Designing a nanobody against phenylacetic acid degradation protein B

The target was the bacterial phenylacetic acid degradation protein B, or possibly one domain of it. The modelled site combined a strand, a helix and neighbouring loops.

Target sequence: MNKPNDTKIYEVFARFKYDEPLHHVGTVTAPDDELAKVYAFNTYNEWQWIEMIAVPRAAVVRVIDPA

Starting nanobody: QVQLVESGGGLVQAGGTLKLSCAASGSISYIQIAAWYRQAPGKQRELVASIFSSGFIYYADSVKGRFTISKDNAENTLYLRMNSLKPEDTAVYYCKAKAVRYDYGYNYWGQGTQVTVSS

Predicted structure:
């Protein structure tokens, strides 16, 4: 059994049109990038997205922390 | 494990207004996406509007500006307010919930409610 410390949180973004920004649609938890892609698709693929990305939360640089 | 029951459909004249409701019960705390779909006779089911747990809301181009999706967490109910209705909006409207557990999503559908818009 994979232990919980083998998984990472990914922030998932998607958009329908080239002329709009990516929108945050949710998260997935996966042990690596390849499974994150599968989980993001299975969880959030609802309709005809033109782009979906998954960003490791650990790679996020916080510029301004909320008060 | 999620049960969805739609209501509020009916017959309305073009230009009219209807408000659809979708009552949810069961394991509702895991719902990540709630949506309305519709299917007209002889056509494929299409997405009308969706609301994500992140707060993102999407509308199909054909309904943007006329329809409003919303939810009431205290009542566990999803709504679709439909203004300026057109005959082309005639369809069976379905409520959908995607519940996510252990990185797997489960789709649940209601039975549908008929909306008929007369010219």
């Amino acid at each position: 059994m994979n232990k919980p410390n083998d998984t990472k949180i990914y922030e998932v973004f998607a958009r329908f049109k080239y002329d709009e920004p990516l929108h945050h649609v949710g998260t997935v938890t996966a042990p690596d990038d390849e499974l994150a892609k599968v989980y993001a698709f299975n969880t959030y693929n609802e309709w005809q997205w033109i782009e979906m990305i998954a960003v490791p939360r650990a790679a996020v640089v916080r510029v301004i922390d909320p008060a | 494990q999620v049960q969805l029951v739609e209501s509020g459909g009916g017959l309305v004249q073009a230009g009219g207004t209807l408000k659809l409701s979708c009552a949810a019960s069961g394991s509702i705390s895991y719902i990540q996406i709630a949506a309305w779909y519709r299917q007209a006779p002889g056509k494929q089911r299409e997405l009308v509007a969706s609301i994500f747990s992140s707060g993102f809301i999407y509308y199909a181009d054909s309904v943007k500006g006329r329809f409003t999706i919303s939810k009431d967490n205290a009542e566990n109910t999803l709504y679709l307010r439909m203004n300026s209705l057109k005959p082309e909006d005639t369809a069976v409207y379905y409520c959908k919930a995607k519940a996510v557990r252990y990185d797997y999503g489960y789709n649940y559908w209601g039975q549908g409610t008929q909306v008929t818009v007369s010219s």

Nothing was measured at the bench; all structures and effects on binding were computed. Residues are numbered sequentially along each chain, not by an antibody scheme, and substitutions always refer to the binder.

The first candidate carried F52P in CDR2. The starting design had no reliable pose, so Phe52 had no assignable contacts. Versus the start, the variant was probably the weaker binder. It too lacked a reliable pose, leaving the result unexplained.

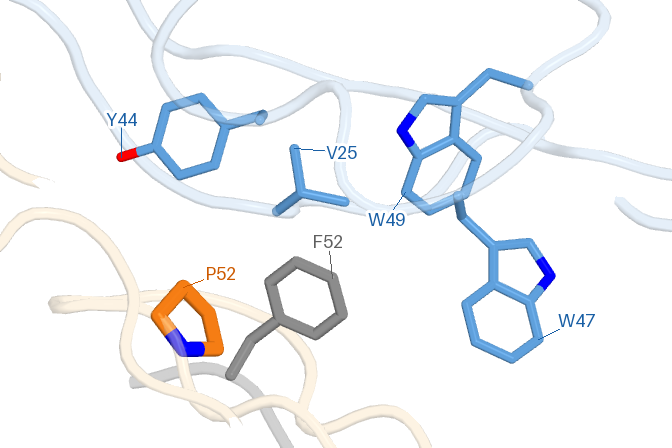
F52P near target Val25, Tyr44, Trp47 and Trp49, with the old side chain gray, the new one orange and target residues blue. Dashes in these pictures mark polar contacts in a single prediction; some don't hold up in repeat predictions, and the text doesn't count them.

Next came Y58F in CDR2 with K98N in CDR3, again with no known contacts for the old residues. By the model's reckoning, this variant bound more weakly than the start. Its placement remained uncertain, and neither substitution could be singled out.

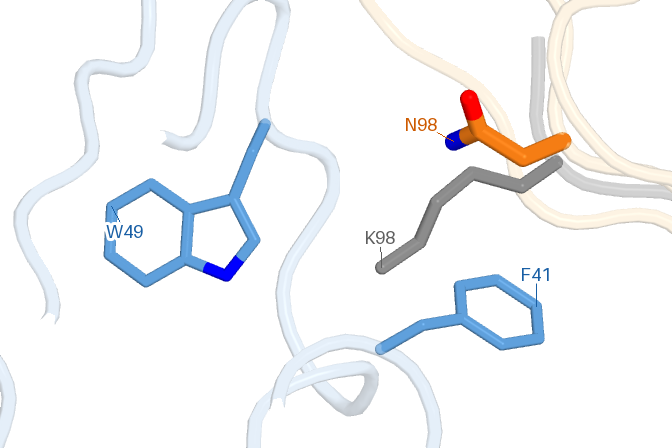
K98N near target Phe41 and Trp49, with the old binder laid onto the new pose.

V100A shortened a CDR3 valine whose partners were likewise unknown. Judged against the start, it conferred improved predicted binding and was kept. The nanobody now took a well-defined pose, with Ala100 against Thr43 of the target helix. A lone methyl group may have allowed a closer approach than branched valine did.

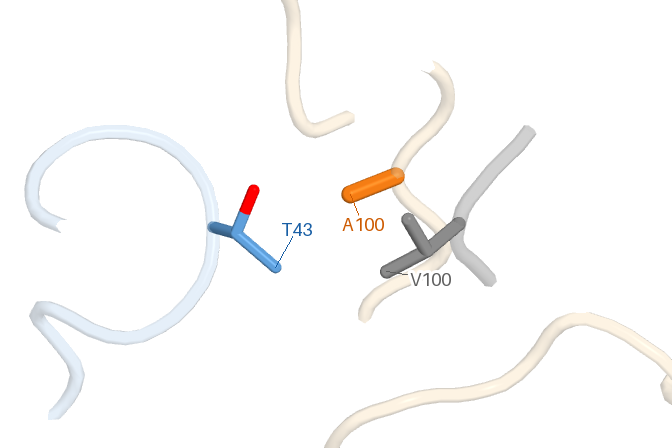
V100A beside target Thr43.

K98N was then tried alone on this background. Binder Lys98 had hydrogen-bonded to the backbone of target Asn42 and Asn45 while resting on Thr43. Versus the best design so far, the variant was probably the weaker binder. The pose became uncertain, plausibly because asparagine was too short to reach those backbone carbonyls.

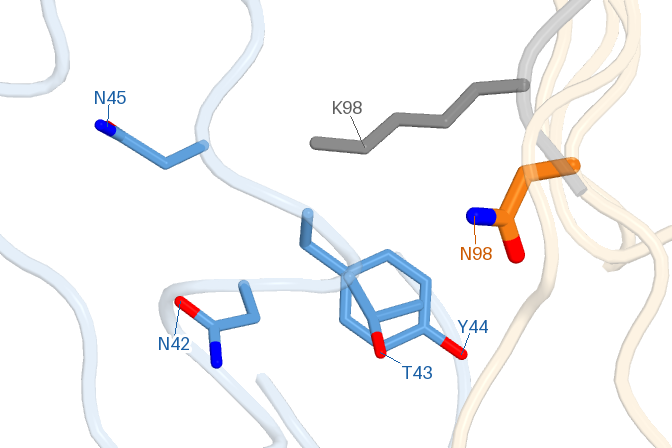
K98N beside target Asn42, Thr43, Tyr44 and Asn45.

Another candidate paired S54T with Y102L. In CDR2, Ser54 had nestled against target His24 and Val25, hydrogen-bonding to their backbone, with a main-chain bond of its own to Val25. In CDR3, Tyr102 only grazed target Tyr39 and Thr43. The model rated this variant weaker than the best design so far. No dependable pose emerged. Threonine's extra methyl may have crowded the strand, though the leucine could also have contributed.

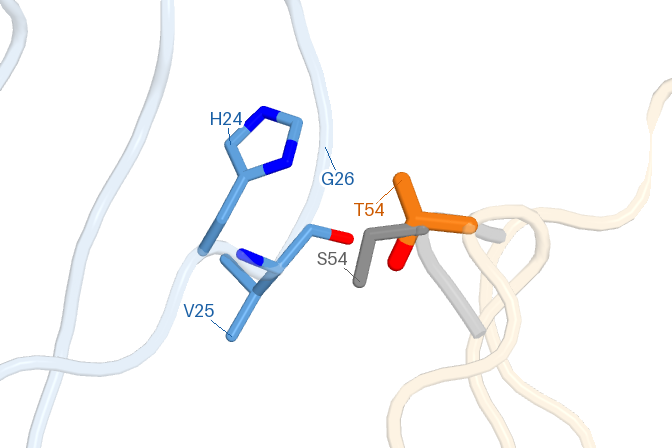
S54T near target His24, Val25 and Gly26, with the variant laid onto the earlier pose.

S53T and S54R replaced that same strand-binding serine and its neighbour Ser53, which brushed target Val25, Gly26 and Tyr44. Judged against the best design so far, the pair diminished predicted binding. The binder could not be placed with confidence, perhaps because larger side chains did not fit so near the target backbone.

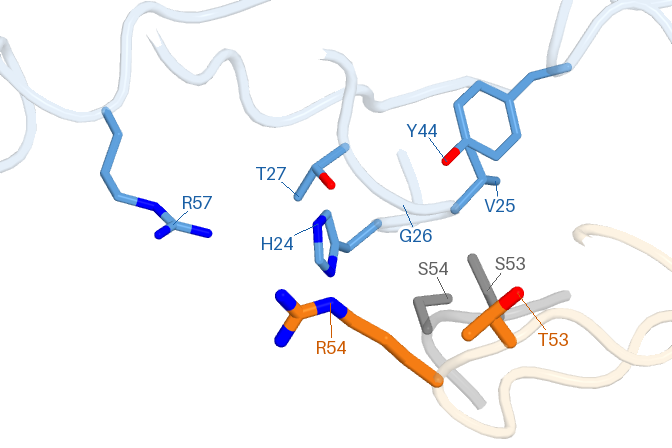
S53T and S54R laid onto the earlier pose, near target His24, Val25, Gly26, Thr27 and Tyr44.

G105Y put a ring where a CDR3 glycine had scarcely reached target Asn42. Versus the best design so far, this was probably the stronger binder, and it was carried forward. Tyr105 lay against target Asn42 and Thr43, and binder Tyr102 gained contact with target Pro4. The ring likely covered helix surface that glycine had left bare.

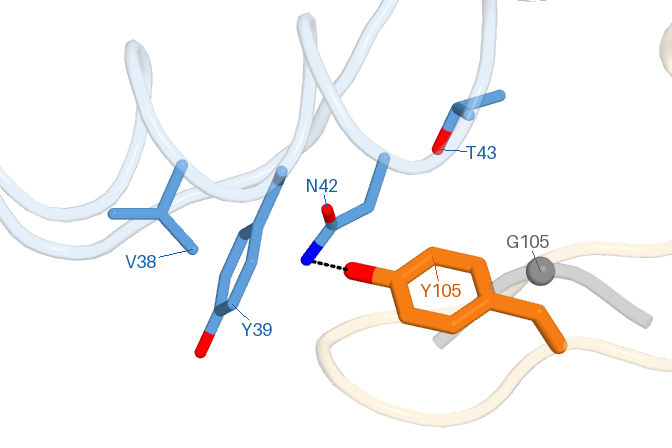
G105Y beside target Val38, Tyr39, Asn42 and Thr43.

A100N and D103M altered CDR3 residues that rested on target Thr43 and Tyr39, respectively. By the model's reckoning, this candidate bound far more weakly than the best design so far. It had no settled pose. Crowding at position 100 would agree with the earlier preference for alanine over valine, but methionine's share could not be separated.

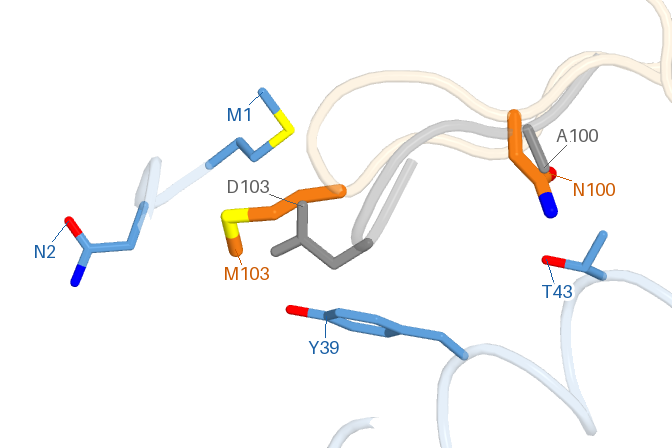
A100N and D103M laid onto the earlier pose, near target Met1, Asn2, Tyr39 and Thr43.

Y58Q and Y102D exchanged two binder tyrosines: Tyr58 had touched target Phe16, and Tyr102 target Pro4, Thr29 and Tyr39. Judged against the best design so far, they conferred greatly improved predicted binding, and both were kept. Gln58 reached target Trp47 as well as Phe16, while Asp102 retained only Tyr39. Binder Ser50 gained a hydrogen bond to target Trp47, although binder Lys64 came near the like-charged target Lys17. A better fit around Trp47 was a plausible cause, but neither substitution was tested alone.

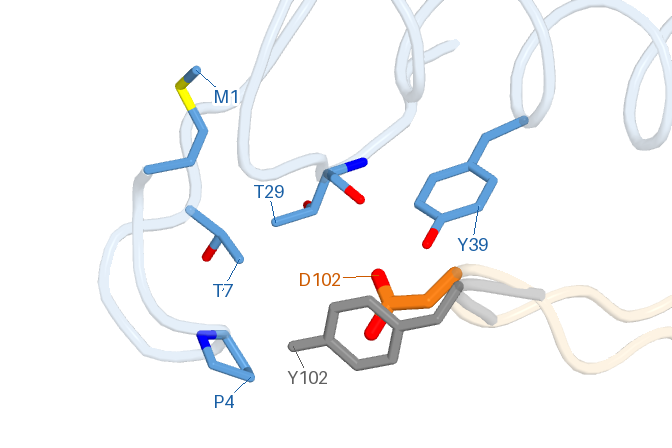
Y102D among target Met1, Pro4, Thr7, Thr29 and Tyr39.

D102I then replaced the new aspartate, which sat against target Tyr39. Versus the best design so far, the variant was probably about as good a binder, and Asp102 stayed. Isoleucine touched the same ring, suggesting that this contact did not depend on a negative charge.

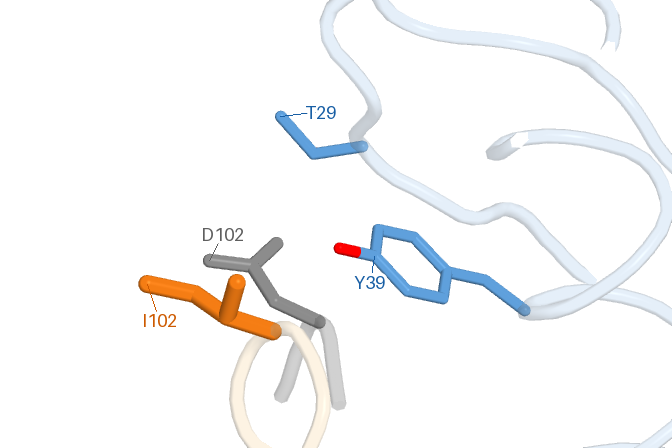
D102I beside target Thr29 and Tyr39.

F52I changed a phenylalanine now seated among target Val25, Tyr44, Trp47 and Trp49. The model made this a far weaker binder than the best design so far. Ile52 reached neither tryptophan, and binder Ser54 lost its packing against target His24 and its main-chain bond to Val25. A new contact between binder Lys96 and target Glu46 evidently did not compensate. The flat ring probably both filled this aromatic hollow and steadied CDR2.

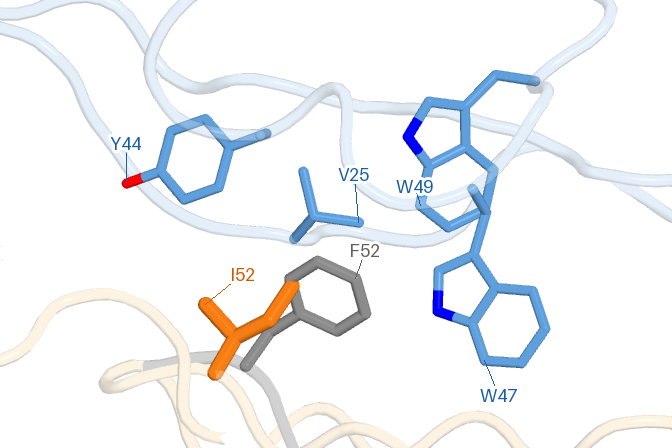
F52I among target Val25, Tyr44, Trp47 and Trp49.

F56N replaced a CDR2 ring that leaned on target His23 and Val25. Judged against the best design so far, it conferred diminished predicted binding. Asn56 kept the His23 contact and hydrogen-bonded to the target His24 backbone, and binder Ser53 bonded to that of Val25. However, position 56 no longer touched Val25, and binder Phe52 lost target Tyr44. The added hydrogen bonds apparently did not repay the lost nonpolar contact.

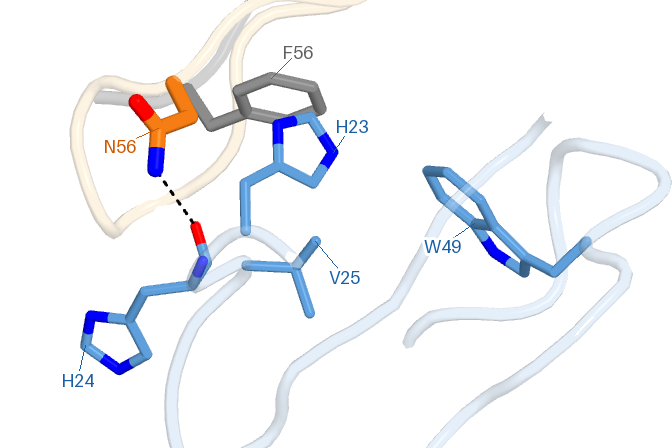
F56N beside target His23, His24, Val25 and Trp49.

The next candidate combined Q32N in CDR1 with D102Y. Gln32 had lain against target Thr43 and Tyr44, and Asp102 against target Tyr39. Versus the best design so far, this was probably the stronger binder, and both substitutions were adopted. Asn32 kept its contacts and added a hydrogen bond to target Tyr44, while the restored Tyr102 spread across target Lys3, Pro4, Thr29 and Tyr39. The better-placed amide, the broader ring or both could have been responsible.

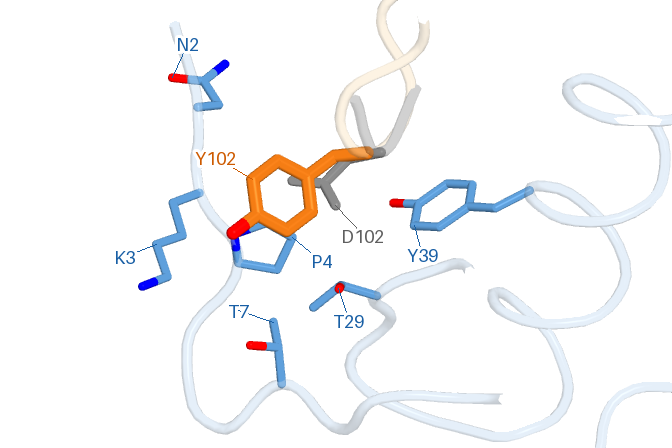
D102Y among target Asn2, Lys3, Pro4, Thr7, Thr29 and Tyr39.

Y105G removed the ring covering target Asn42 and Thr43. By the model's reckoning, the variant was weaker than the best design so far. Glycine made no persistent contact, and binder Tyr102 lost target Thr29. This mirrored G105Y and suggested that Tyr105 also helped position the rest of CDR3.

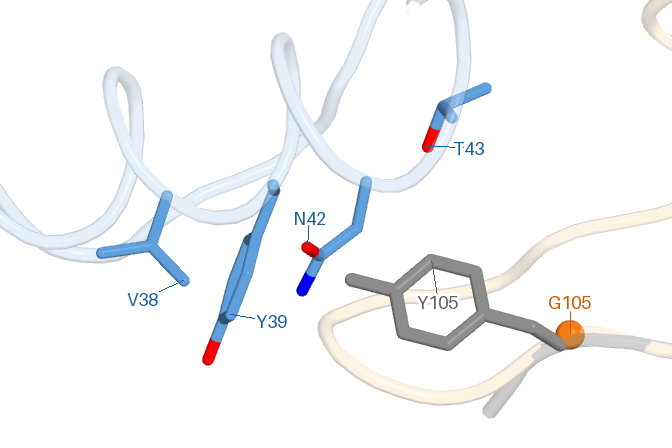
Y105G beside target Val38, Tyr39, Asn42 and Thr43.

S54D and Y102D put carboxylates in place of the serine bonded to target His24 and Val25 and the tyrosine spanning target Lys3, Pro4, Thr29 and Tyr39. Judged against the best design so far, they greatly diminished predicted binding. The pose was no longer trustworthy. Since Asp102 had been tolerated before, suspicion fell on Asp54, whose charge would sit poorly beside backbone carbonyls, though it was not tested alone.

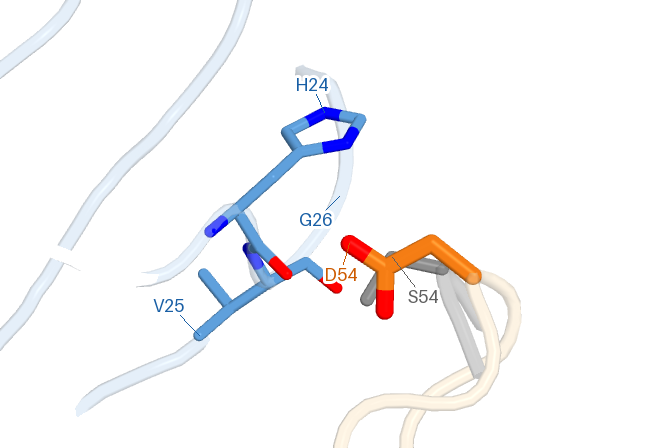
S54D near target His24, Val25 and Gly26, with the variant laid onto the earlier pose.

Q58V and Y59W changed adjacent CDR2 residues: Gln58 rested on target Trp47, which Tyr59 only skimmed. Versus the best design so far, this candidate was probably the weaker binder. Yet Val58 touched target Phe16, Trp47 and Trp49, binder Phe56 gained Trp49, and Trp59 remained peripheral. The contacts did not explain the loss.

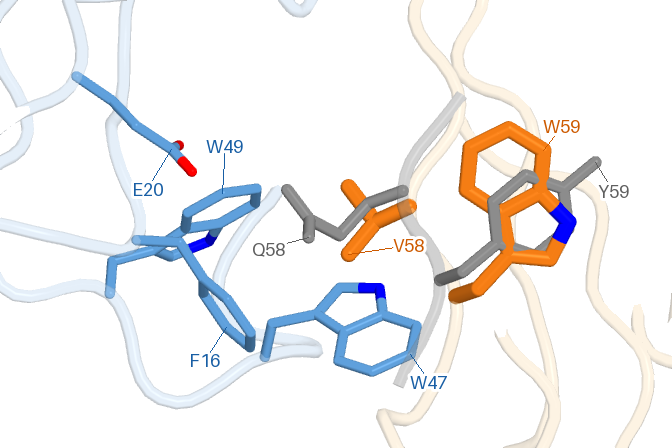
Q58V and Y59W near target Phe16, Glu20, Trp47 and Trp49.

F52L put leucine in place of the ring lodged among target Val25, Tyr44, Trp47 and Trp49. By the model's reckoning, it bound more weakly than the best design so far. Leu52 held only Val25 and Trp49. Binder Ser53 gained hydrogen bonds to target Tyr44 and the Val25 backbone, and binder Phe56 reached target Trp49, but an aliphatic side chain again seemed unable to span the hollow.

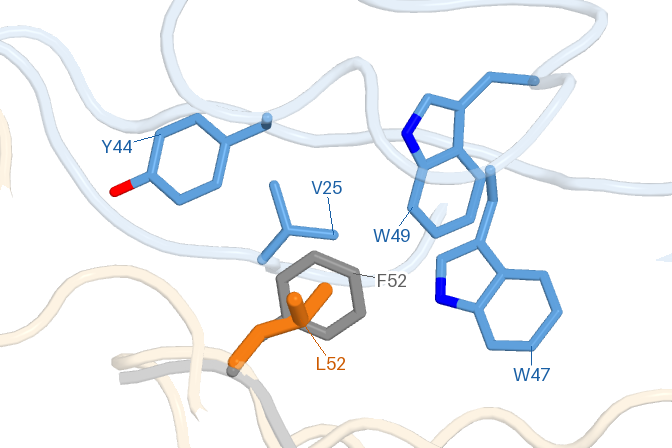
F52L among target Val25, Tyr44, Trp47 and Trp49.

The best design overall thus carried Q32N, Y58Q, V100A and G105Y, with position 102 back at its original tyrosine. It was predicted to bind far better than the start, through a confidently modelled interface.

Final nanobody: QVQLVESGGGLVQAGGTLKLSCAASGSISYINIAAWYRQAPGKQRELVASIFSSGFIQYADSVKGRFTISKDNAENTLYLRMNSLKPEDTAVYYCKAKAARYDYYYNYWGQGTQVTVSS

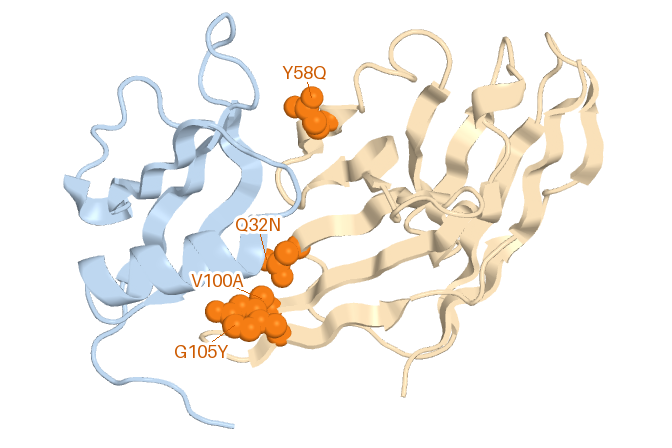
The final complex, with the target pale blue, the binder pale orange and side chains that differ from the start as orange spheres.

Against the target strand and tryptophans, the predictions favored aromatic rings at binder positions 52 and 56 and a small hydrogen-bonding serine at 54. Binder Gln58, which arrived in a pair, joined Leu47, Ser50 and Ala60 around target Trp47. Along the target helix, they favored a small Ala100, a long Lys98 that reached the backbone and a broad Tyr105. Binder Asn32 and Tyr102 were favored together, although position 102 also accepted aspartate and isoleucine. Modelled salt bridges from binder Lys96 to target Glu46 and binder Asp61 to target Lys17 added to the interface but were never probed.

The predictions disfavored removing the rings at binder positions 52, 56 or 105, shortening Lys98 or enlarging Ala100. On the evidence of paired substitutions only, they also argued against bulk or charge at 54.